# Nanobody variants against thioredoxin

Target, thioredoxin: MGKYLNATDQNFKSEILDSDKVALVDFWAAWCGPCVMLGPTIEELAADYEGKAVIAKVNVDENPNTAAQYGIRSIPTMLIFKNGEVVDQMVGAMPKNMIAEKIDAQLA

Starting nanobody (VHH), numbered sequentially along the chain: QLQLVESGGGLVQAGGSMRLSCAASGTIINYLMGWHRQAPGKQRELVAKIGGGSAYYDDSVKGRFTISRDNTKNTVYLQMNSLKVEDTAVYYCAAAPGYMLEFDYWGQGTQVTVSS

Computed backbone of the complex, before any changes:
């Protein structure tokens, strides 16, 4: 069972931006039905990419500074980070295989 | 253009309860709905919000306030229990389309005054 990283306003820099791994970050909130439905997919990705990429979630209600910093205006939104920079974006829920393809594109 | 009208405010003794209502001019099923409040001399602050998932509450009201919605009546409620003097404020109903994070529509507000 894969466990995603809970990224926060306090640990985002050290865990995501300063990481030497590609990171997928899912921005979500408990009131967002599609976000909650995407949760199991994020857990599966965390298992699949253990040791290969960081799989993280940011709760936008608890971490407003991070959401604001990246201009998150709607959820779910997923960002892919590489070397401290956003290299891809997915707005809205999507199937696991499509998310995985975008992660893999950055691992090459 | 979604319009929001609050009602149910007034004077209540500390420890008491009050229910606010927010009537919307159209369907709210696809909206994030929320309550905010503004005390004299303070900035407007979020109290609670509710969408298609679970509700979110500010820490200052957790366990005392409950937000709910009736999509068939296009109405949002705020049940306020164990009221404190510091809950005194104008309470505003607000709405955000879809899964947007910012509220676009606001009511005129209803005054809640909690006396000791």
């Amino acid at each position: 069972m894969g466990k995603y990283l809970n990224a926060t306003d306090q640990n985002f820099k050290s865990e995501i931006l300063d990481s030497d791994k590609v990171a997928l970050v899912d921005f979500w909130a408990a009131w967002c039905g599609p976000c909650v439905m995407l949760g199991p997919t994020i857990e599966e990705l965390a298992a699949d990419y253990e040791g290969k990429a960081v799989i993280a979630k940011v709760n936008v209600d608890e971490n407003p500074n991070t959401a604001a910093q990246y201009g998150i205006r709607s959820i779910p939104t997923m960002l892919i980070f590489k070397n401290g920079e956003v290299v891809d974006q997915m707005v809205g829920a999507m199937p696991k295989n499509m998310i995985a393809e975008k992660i893999d594109a950055q691992l090459a | 253009q979604l319009q929001l009208v609050e009602s149910g405010g007034g004077l209540v003794q500390a420890g008491g309860s009050m229910r606010l209502s927010c009537a919307a001019s159209g369907t709210i099923i696809n909206y994030l709905m929320g309550w905010h409040r503004q005390a004299p001399g303070k900035q407007r602050e979020l109290v609670a919000k509710i969408g298609g998932g679970s509700a979110y509450y500010d820490d200052s009201v957790k366990g005392r306030f409950t937000i709910s919605r009736d999509n068939t009546k296009n109405t949002v409620y705020l049940q306020m229990n164990s009221l404190k003097v510091e809950d005194t404020a104008v309470y505003y109903c607000a709405a955000a389309p879809g899964y947007m994070l910012e509220f676009d529509y606001w009511g005129q507000g209803t005054q809640v005054t909690v006396s000791s």

All structures and effects on binding were computed, and none was tested by experiment.

## CDR3 and the target loop around Arg73

The first trial put tryptophan in place of the nanobody's Leu101, and predicted binding was weaker. Leucine had packed against target residues Trp31, Val60, Ile72, Arg73 and Ile75, with a hydrogen bond between its backbone and that of Arg73. The variant gave no reliable binding geometry, so its contacts could not be read. The indole was plausibly too bulky for this largely nonpolar site. The starting design remained the incumbent.

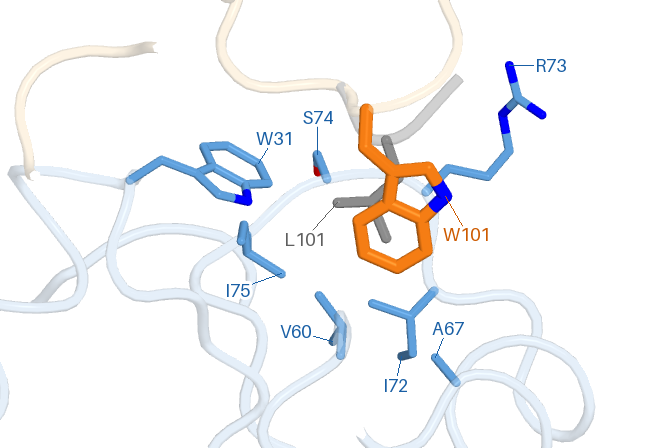
Tryptophan (orange) in place of nanobody Leu101 (gray), with target residues including Trp31, Val60, Ile72 and Ile75 in blue. Dashes in these pictures mark polar contacts in a single prediction; the discussion ignores those that don't recur across predictions.

Aspartate in place of Met100 left predicted binding about the same and was not kept. Methionine had rested against the target's Arg73, whereas aspartate only grazed Trp31, Arg73 and Ser74. The nanobody's neighboring Glu102 gained a salt bridge to Arg73, which may have offset the lost packing.

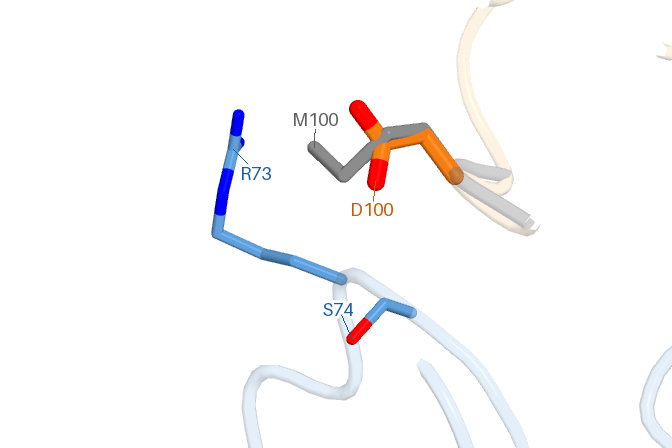
Aspartate in place of nanobody Met100, with target Arg73 and Ser74.

## CDR2 and the target loop around Trp31

With lysine in place of Ser54, the modelled interface deteriorated, and the incumbent stood. The serine's backbone had been hydrogen-bonded to that of the target's Ala30. The lysine variant could not be placed with confidence, leaving only the inference that a long side chain fitted poorly where the two backbones met.

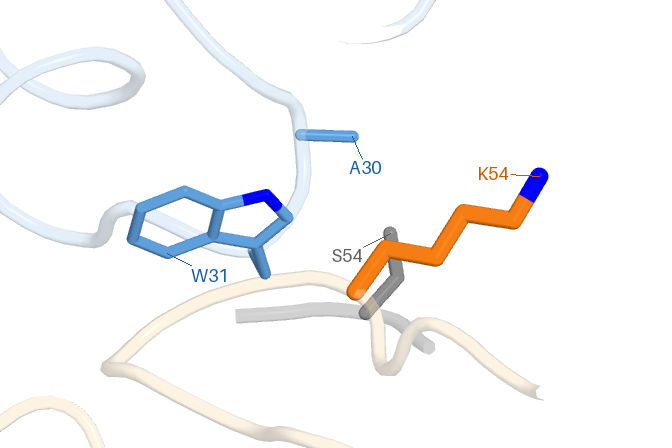
Lysine in place of nanobody Ser54, with target Ala30 and Trp31.

Serine in place of Gly52 was predicted to improve binding, and this variant became the incumbent. Both residues made the same backbone-to-backbone hydrogen bond with the target's Trp31, so the contacts did not explain the gain. Serine allows fewer backbone conformations than glycine and may have steadied the loop in its bound shape.

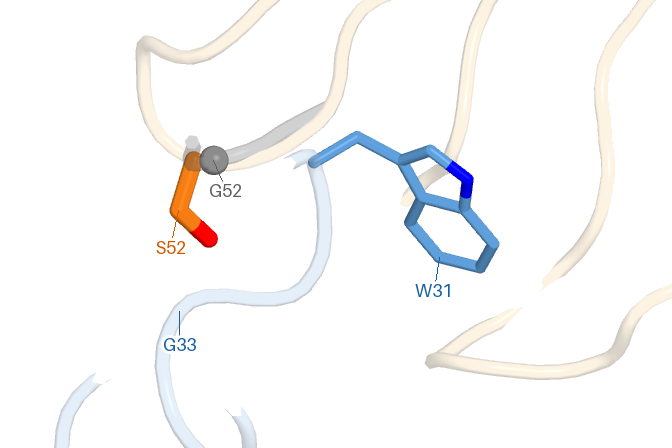
Serine in place of nanobody Gly52, with target Trp31 and Gly33.

Tyrosine in place of Ser54 brought a predicted loss and was set aside. In the new incumbent, this serine formed a hydrogen bond to the backbone of the target's Ala30. Tyrosine packed against Ala30 instead, and in CDR3, Leu101 lost contact with the target's Val60. Together with the lysine result, this suggested that a large residue at position 54 disturbed the seating of the nanobody.

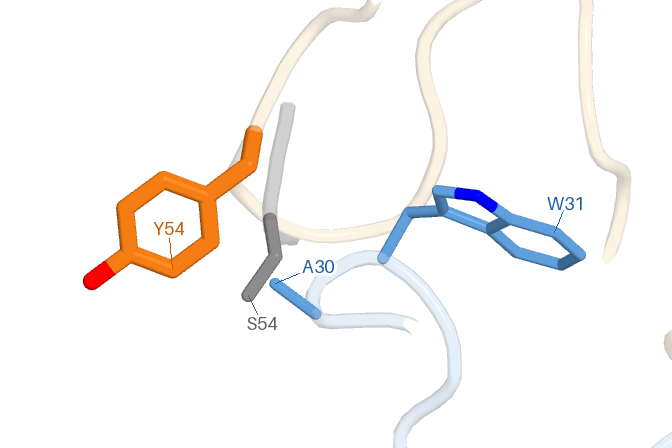
Tyrosine in place of nanobody Ser54, with target Ala30 and Trp31.

## The CDR3 residues flanking Leu101

When proline was put in place of Glu102, the modelled interaction got much weaker, so glutamate stayed. It had made no persistent target contact in the incumbent, and the proline variant had no dependable bound structure. Proline restricts the backbone and lacks an amide hydrogen, so it may have distorted the stretch that presented Leu101 to the target.

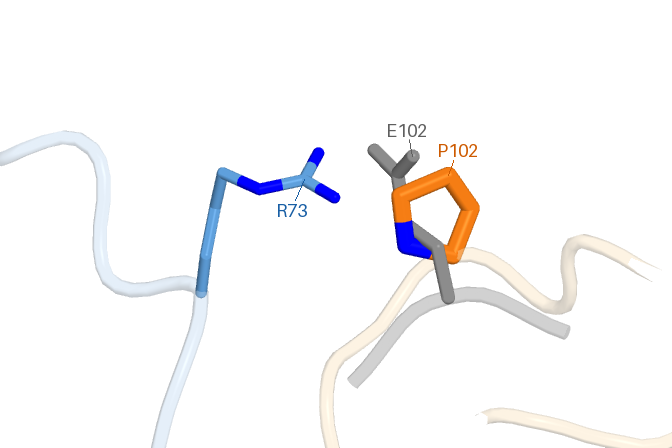
Proline in place of nanobody Glu102, with target Arg73.

Alanine in place of Met100 made no appreciable difference to predicted binding, and the incumbent was retained. Methionine by then only brushed the target's Trp31, Arg73 and Ser74, and alanine kept faint contact with the latter two. Since aspartate had also been tolerated, this side chain appeared to contribute little.

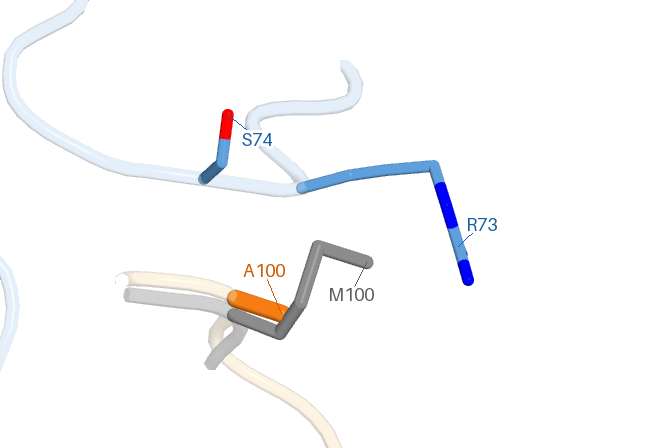
Alanine in place of nanobody Met100, with target Arg73 and Ser74.

## CDR2, CDR3 and the target segment from Trp31 to Pro34

The next trial, alanine in place of Gly51 in CDR2, was predicted to impair binding and was not carried forward. Glycine had made only marginal contact with the target's Trp31. Alanine packed against that residue, but the nanobody's Ser52 lost its backbone hydrogen bond to it. The added methyl group seemed to hold the backbones apart, costing more than its packing returned.

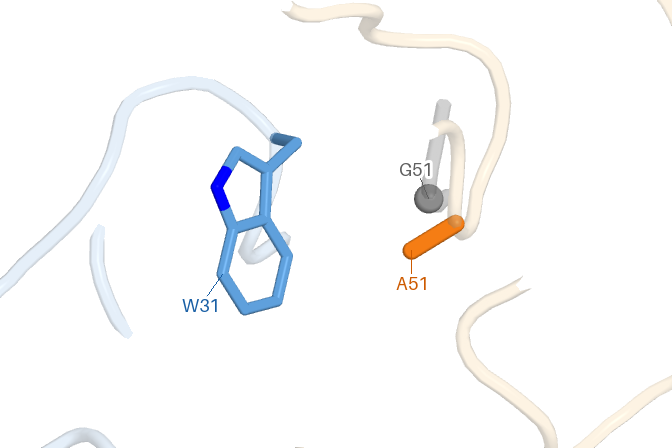
Alanine in place of nanobody Gly51, with target Trp31.

With glutamate in place of Gly98 in CDR3, predicted binding was stronger, and the replacement joined Ser52 in the incumbent. Neither residue held a consistent target contact in this comparison, leaving the gain without a direct explanation. Reduced loop flexibility and longer-range electrostatics were both possible causes.

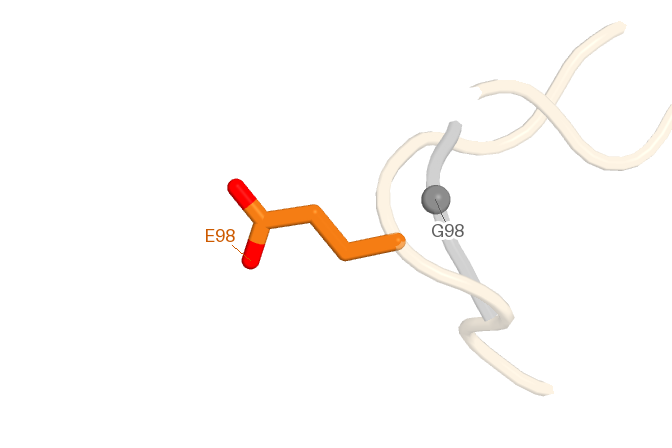
Glutamate in place of nanobody Gly98, with no target residue near enough to be drawn.

Glycine in place of Tyr99 produced a large predicted gain and entered the incumbent alongside Ser52 and Glu98. Tyrosine had lain against the target's Trp31, Cys32 and Pro34. Glycine gave up this packing and kept only the hydrogen bond between its backbone and that of the target's Ile75, so contacts alone did not account for the result. The ring may have crowded the surface, or glycine may have allowed a less strained backbone shape. A side chain that touched the target was not necessarily helping.

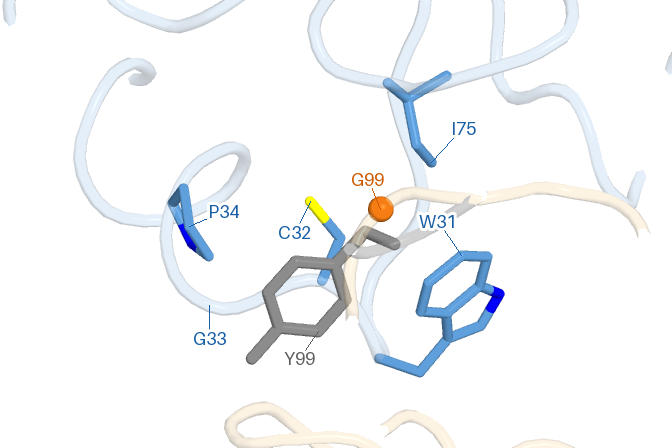
Glycine in place of nanobody Tyr99, with target Trp31, Cys32, Gly33, Pro34 and Ile75.

Back in CDR2, arginine in place of Gly51 produced a large predicted loss and was dropped. Glycine had sat just within reach of the target's Trp31, while the arginine variant yielded no trustworthy arrangement of the complex. Both this result and the milder loss with alanine fitted a position with almost no room for a side chain.

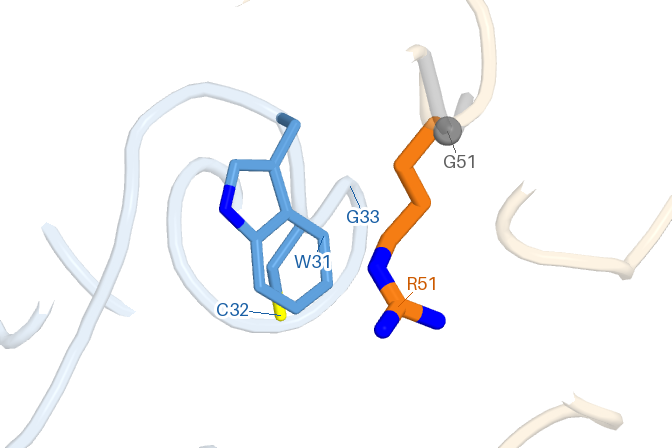
Arginine in place of nanobody Gly51, laid onto the earlier design's pose, with target Trp31, Cys32 and Gly33.

## The target's nonpolar patch around Val60 and Ile72

Lysine in place of Leu101 made predicted binding much weaker, and the incumbent kept leucine. Lysine preserved packing with the target's Val60, Ile72 and Arg73 and the backbone bond to Arg73, and it added a hydrogen bond to the backbone of Ile72. However, it lost leucine's contacts with Trp31 and Ile75. The new bond probably could not repay both the missing packing and the cost of drawing a charged group out of water into nonpolar surroundings.

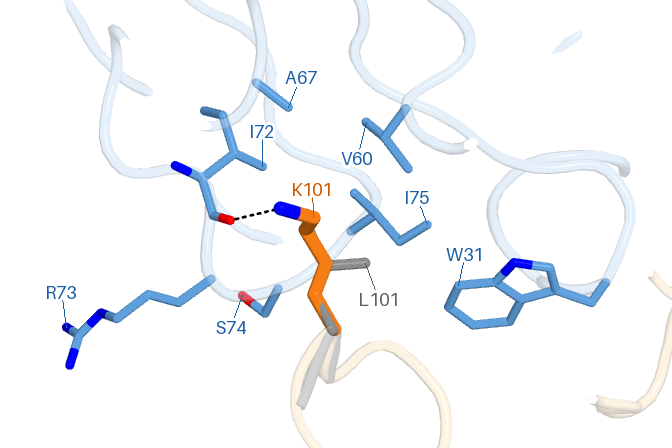
Lysine in place of nanobody Leu101, with target residues including Trp31, Val60, Ile72, Arg73 and Ile75.

With valine in place of Leu101, the modelled interaction got weaker, and the incumbent was unchanged. Valine retained the backbone bond to the target's Arg73 and packed against Arg73 and Ile75, but no longer against Trp31, Val60 or Ile72. Although nonpolar, it is a carbon shorter than leucine and apparently could not span the patch.

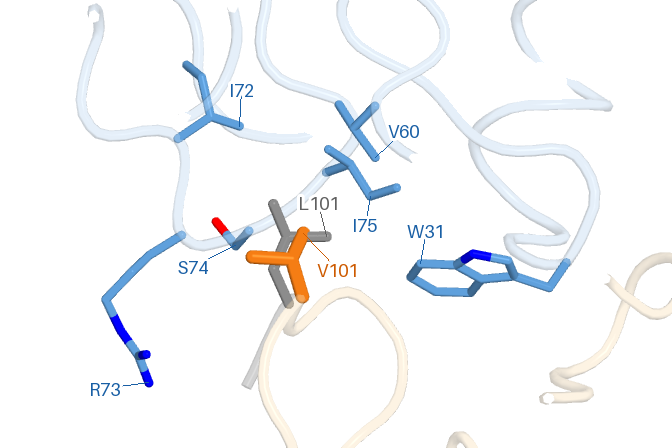
Valine in place of nanobody Leu101, with target residues including Val60, Ile72, Arg73 and Ile75.

Methionine in place of Leu101 was predicted to impair binding and was not adopted. It reproduced leucine's contacts except for the packing against the target's Trp31. An unbranched, more flexible chain may have filled the site less completely than leucine's forked tip.

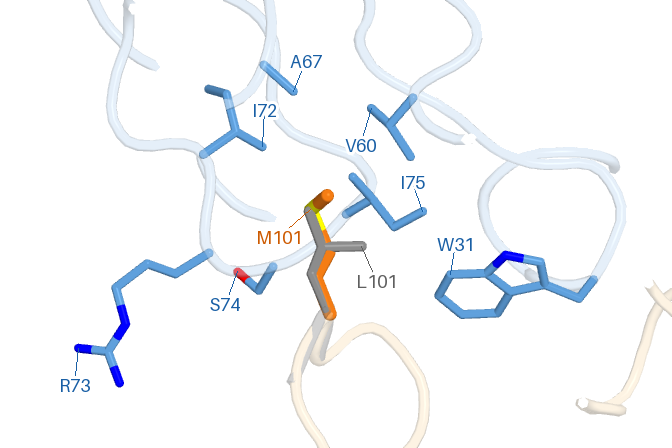
Methionine in place of nanobody Leu101, with target residues including Trp31, Val60, Ile72 and Ile75.

When phenylalanine was put in place of Leu101, the modelled interface deteriorated sharply, and leucine again stayed. Phenylalanine lay against the target's Trp31, Ile72, Arg73 and Ile75, but both the Val60 contact and the backbone bond to Arg73 disappeared. The rigid ring probably fitted only by displacing the nanobody's backbone. As with tryptophan, nonpolar bulk seemed no substitute for a matching shape.

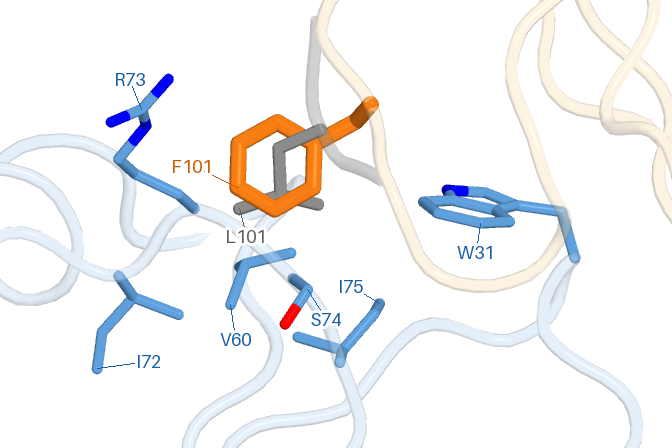
Phenylalanine in place of nanobody Leu101, with target residues including Trp31, Val60, Arg73 and Ile75.

## CDR1 beside the target's Trp31

Valine in place of the nanobody's Leu32 left predicted binding essentially level, and the incumbent was kept. Both side chains rested on the target's Trp31, and in the variant the nanobody's Glu98 also packed against the target's Pro34. This position appeared to tolerate a shortening that position 101 had not.

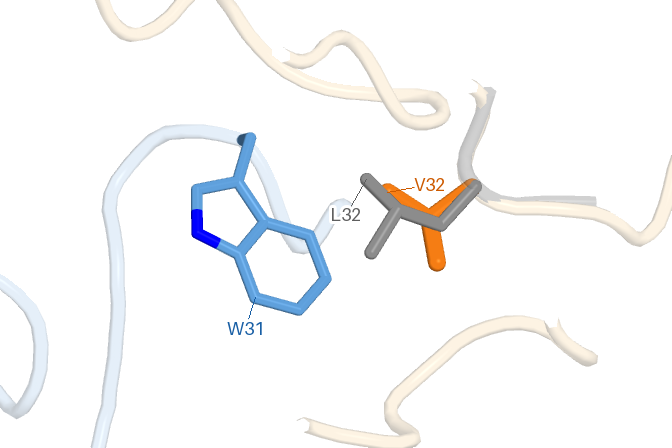
Valine in place of nanobody Leu32, with target Trp31.

## The whole interface

The best design of the series carried serine in place of Gly52, glutamate in place of Gly98 and glycine in place of Tyr99. Its predicted binding was much stronger than that of the starting nanobody, and its interface was modelled with confidence. In this model, Ser52 and Glu98 each formed a hydrogen bond to the backbone of the target's Gly33. These bonds may have contributed, although neither had been evident when its replacement was introduced.

Sequence of this design: QLQLVESGGGLVQAGGSMRLSCAASGTIINYLMGWHRQAPGKQRELVAKIGSGSAYYDDSVKGRFTISRDNTKNTVYLQMNSLKVEDTAVYYCAAAPEGMLEFDYWGQGTQVTVSS

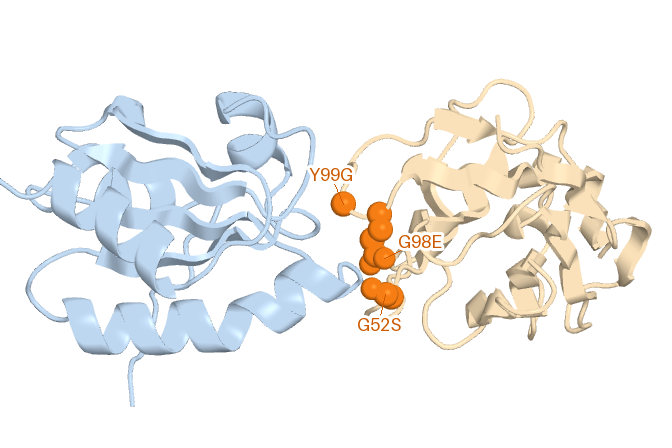
The whole final complex, with thioredoxin in pale blue, the nanobody in pale orange and the side chains that differ from the start as orange spheres.

Overall, the predictions favored a binder that brought its backbone close to thioredoxin's loops. In CDR2, the backbones of Ser52 and Gly53 bonded to that of the target's Trp31, and Ser54 did likewise with Ala30. In CDR3, Gly99 and Leu101 paired with the target backbone at Ile75 and Arg73, respectively. The preferred residues around these bonds were mostly small: glycine at nanobody positions 51 and 99, and serine at 52 and 54. Glutamate was favored over glycine at 98.

The most thoroughly tested preference was for leucine at 101, a medium-sized, branched, nonpolar side chain spanning the target's Trp31, Val60, Ile72, Arg73 and Ile75. Nanobody position 32 accepted leucine or valine, and position 100 accepted methionine, aspartate or alanine. The nanobody's Lys49 lay against the target's Trp31 and formed a salt bridge with its Asp61, which the nanobody's Tyr56 also touched, but neither position was varied. The predictions argued against adding a side chain at 51, placing large residues at 54, keeping tyrosine at 99, introducing proline at 102, or using a shorter, unbranched, aromatic or charged residue at 101.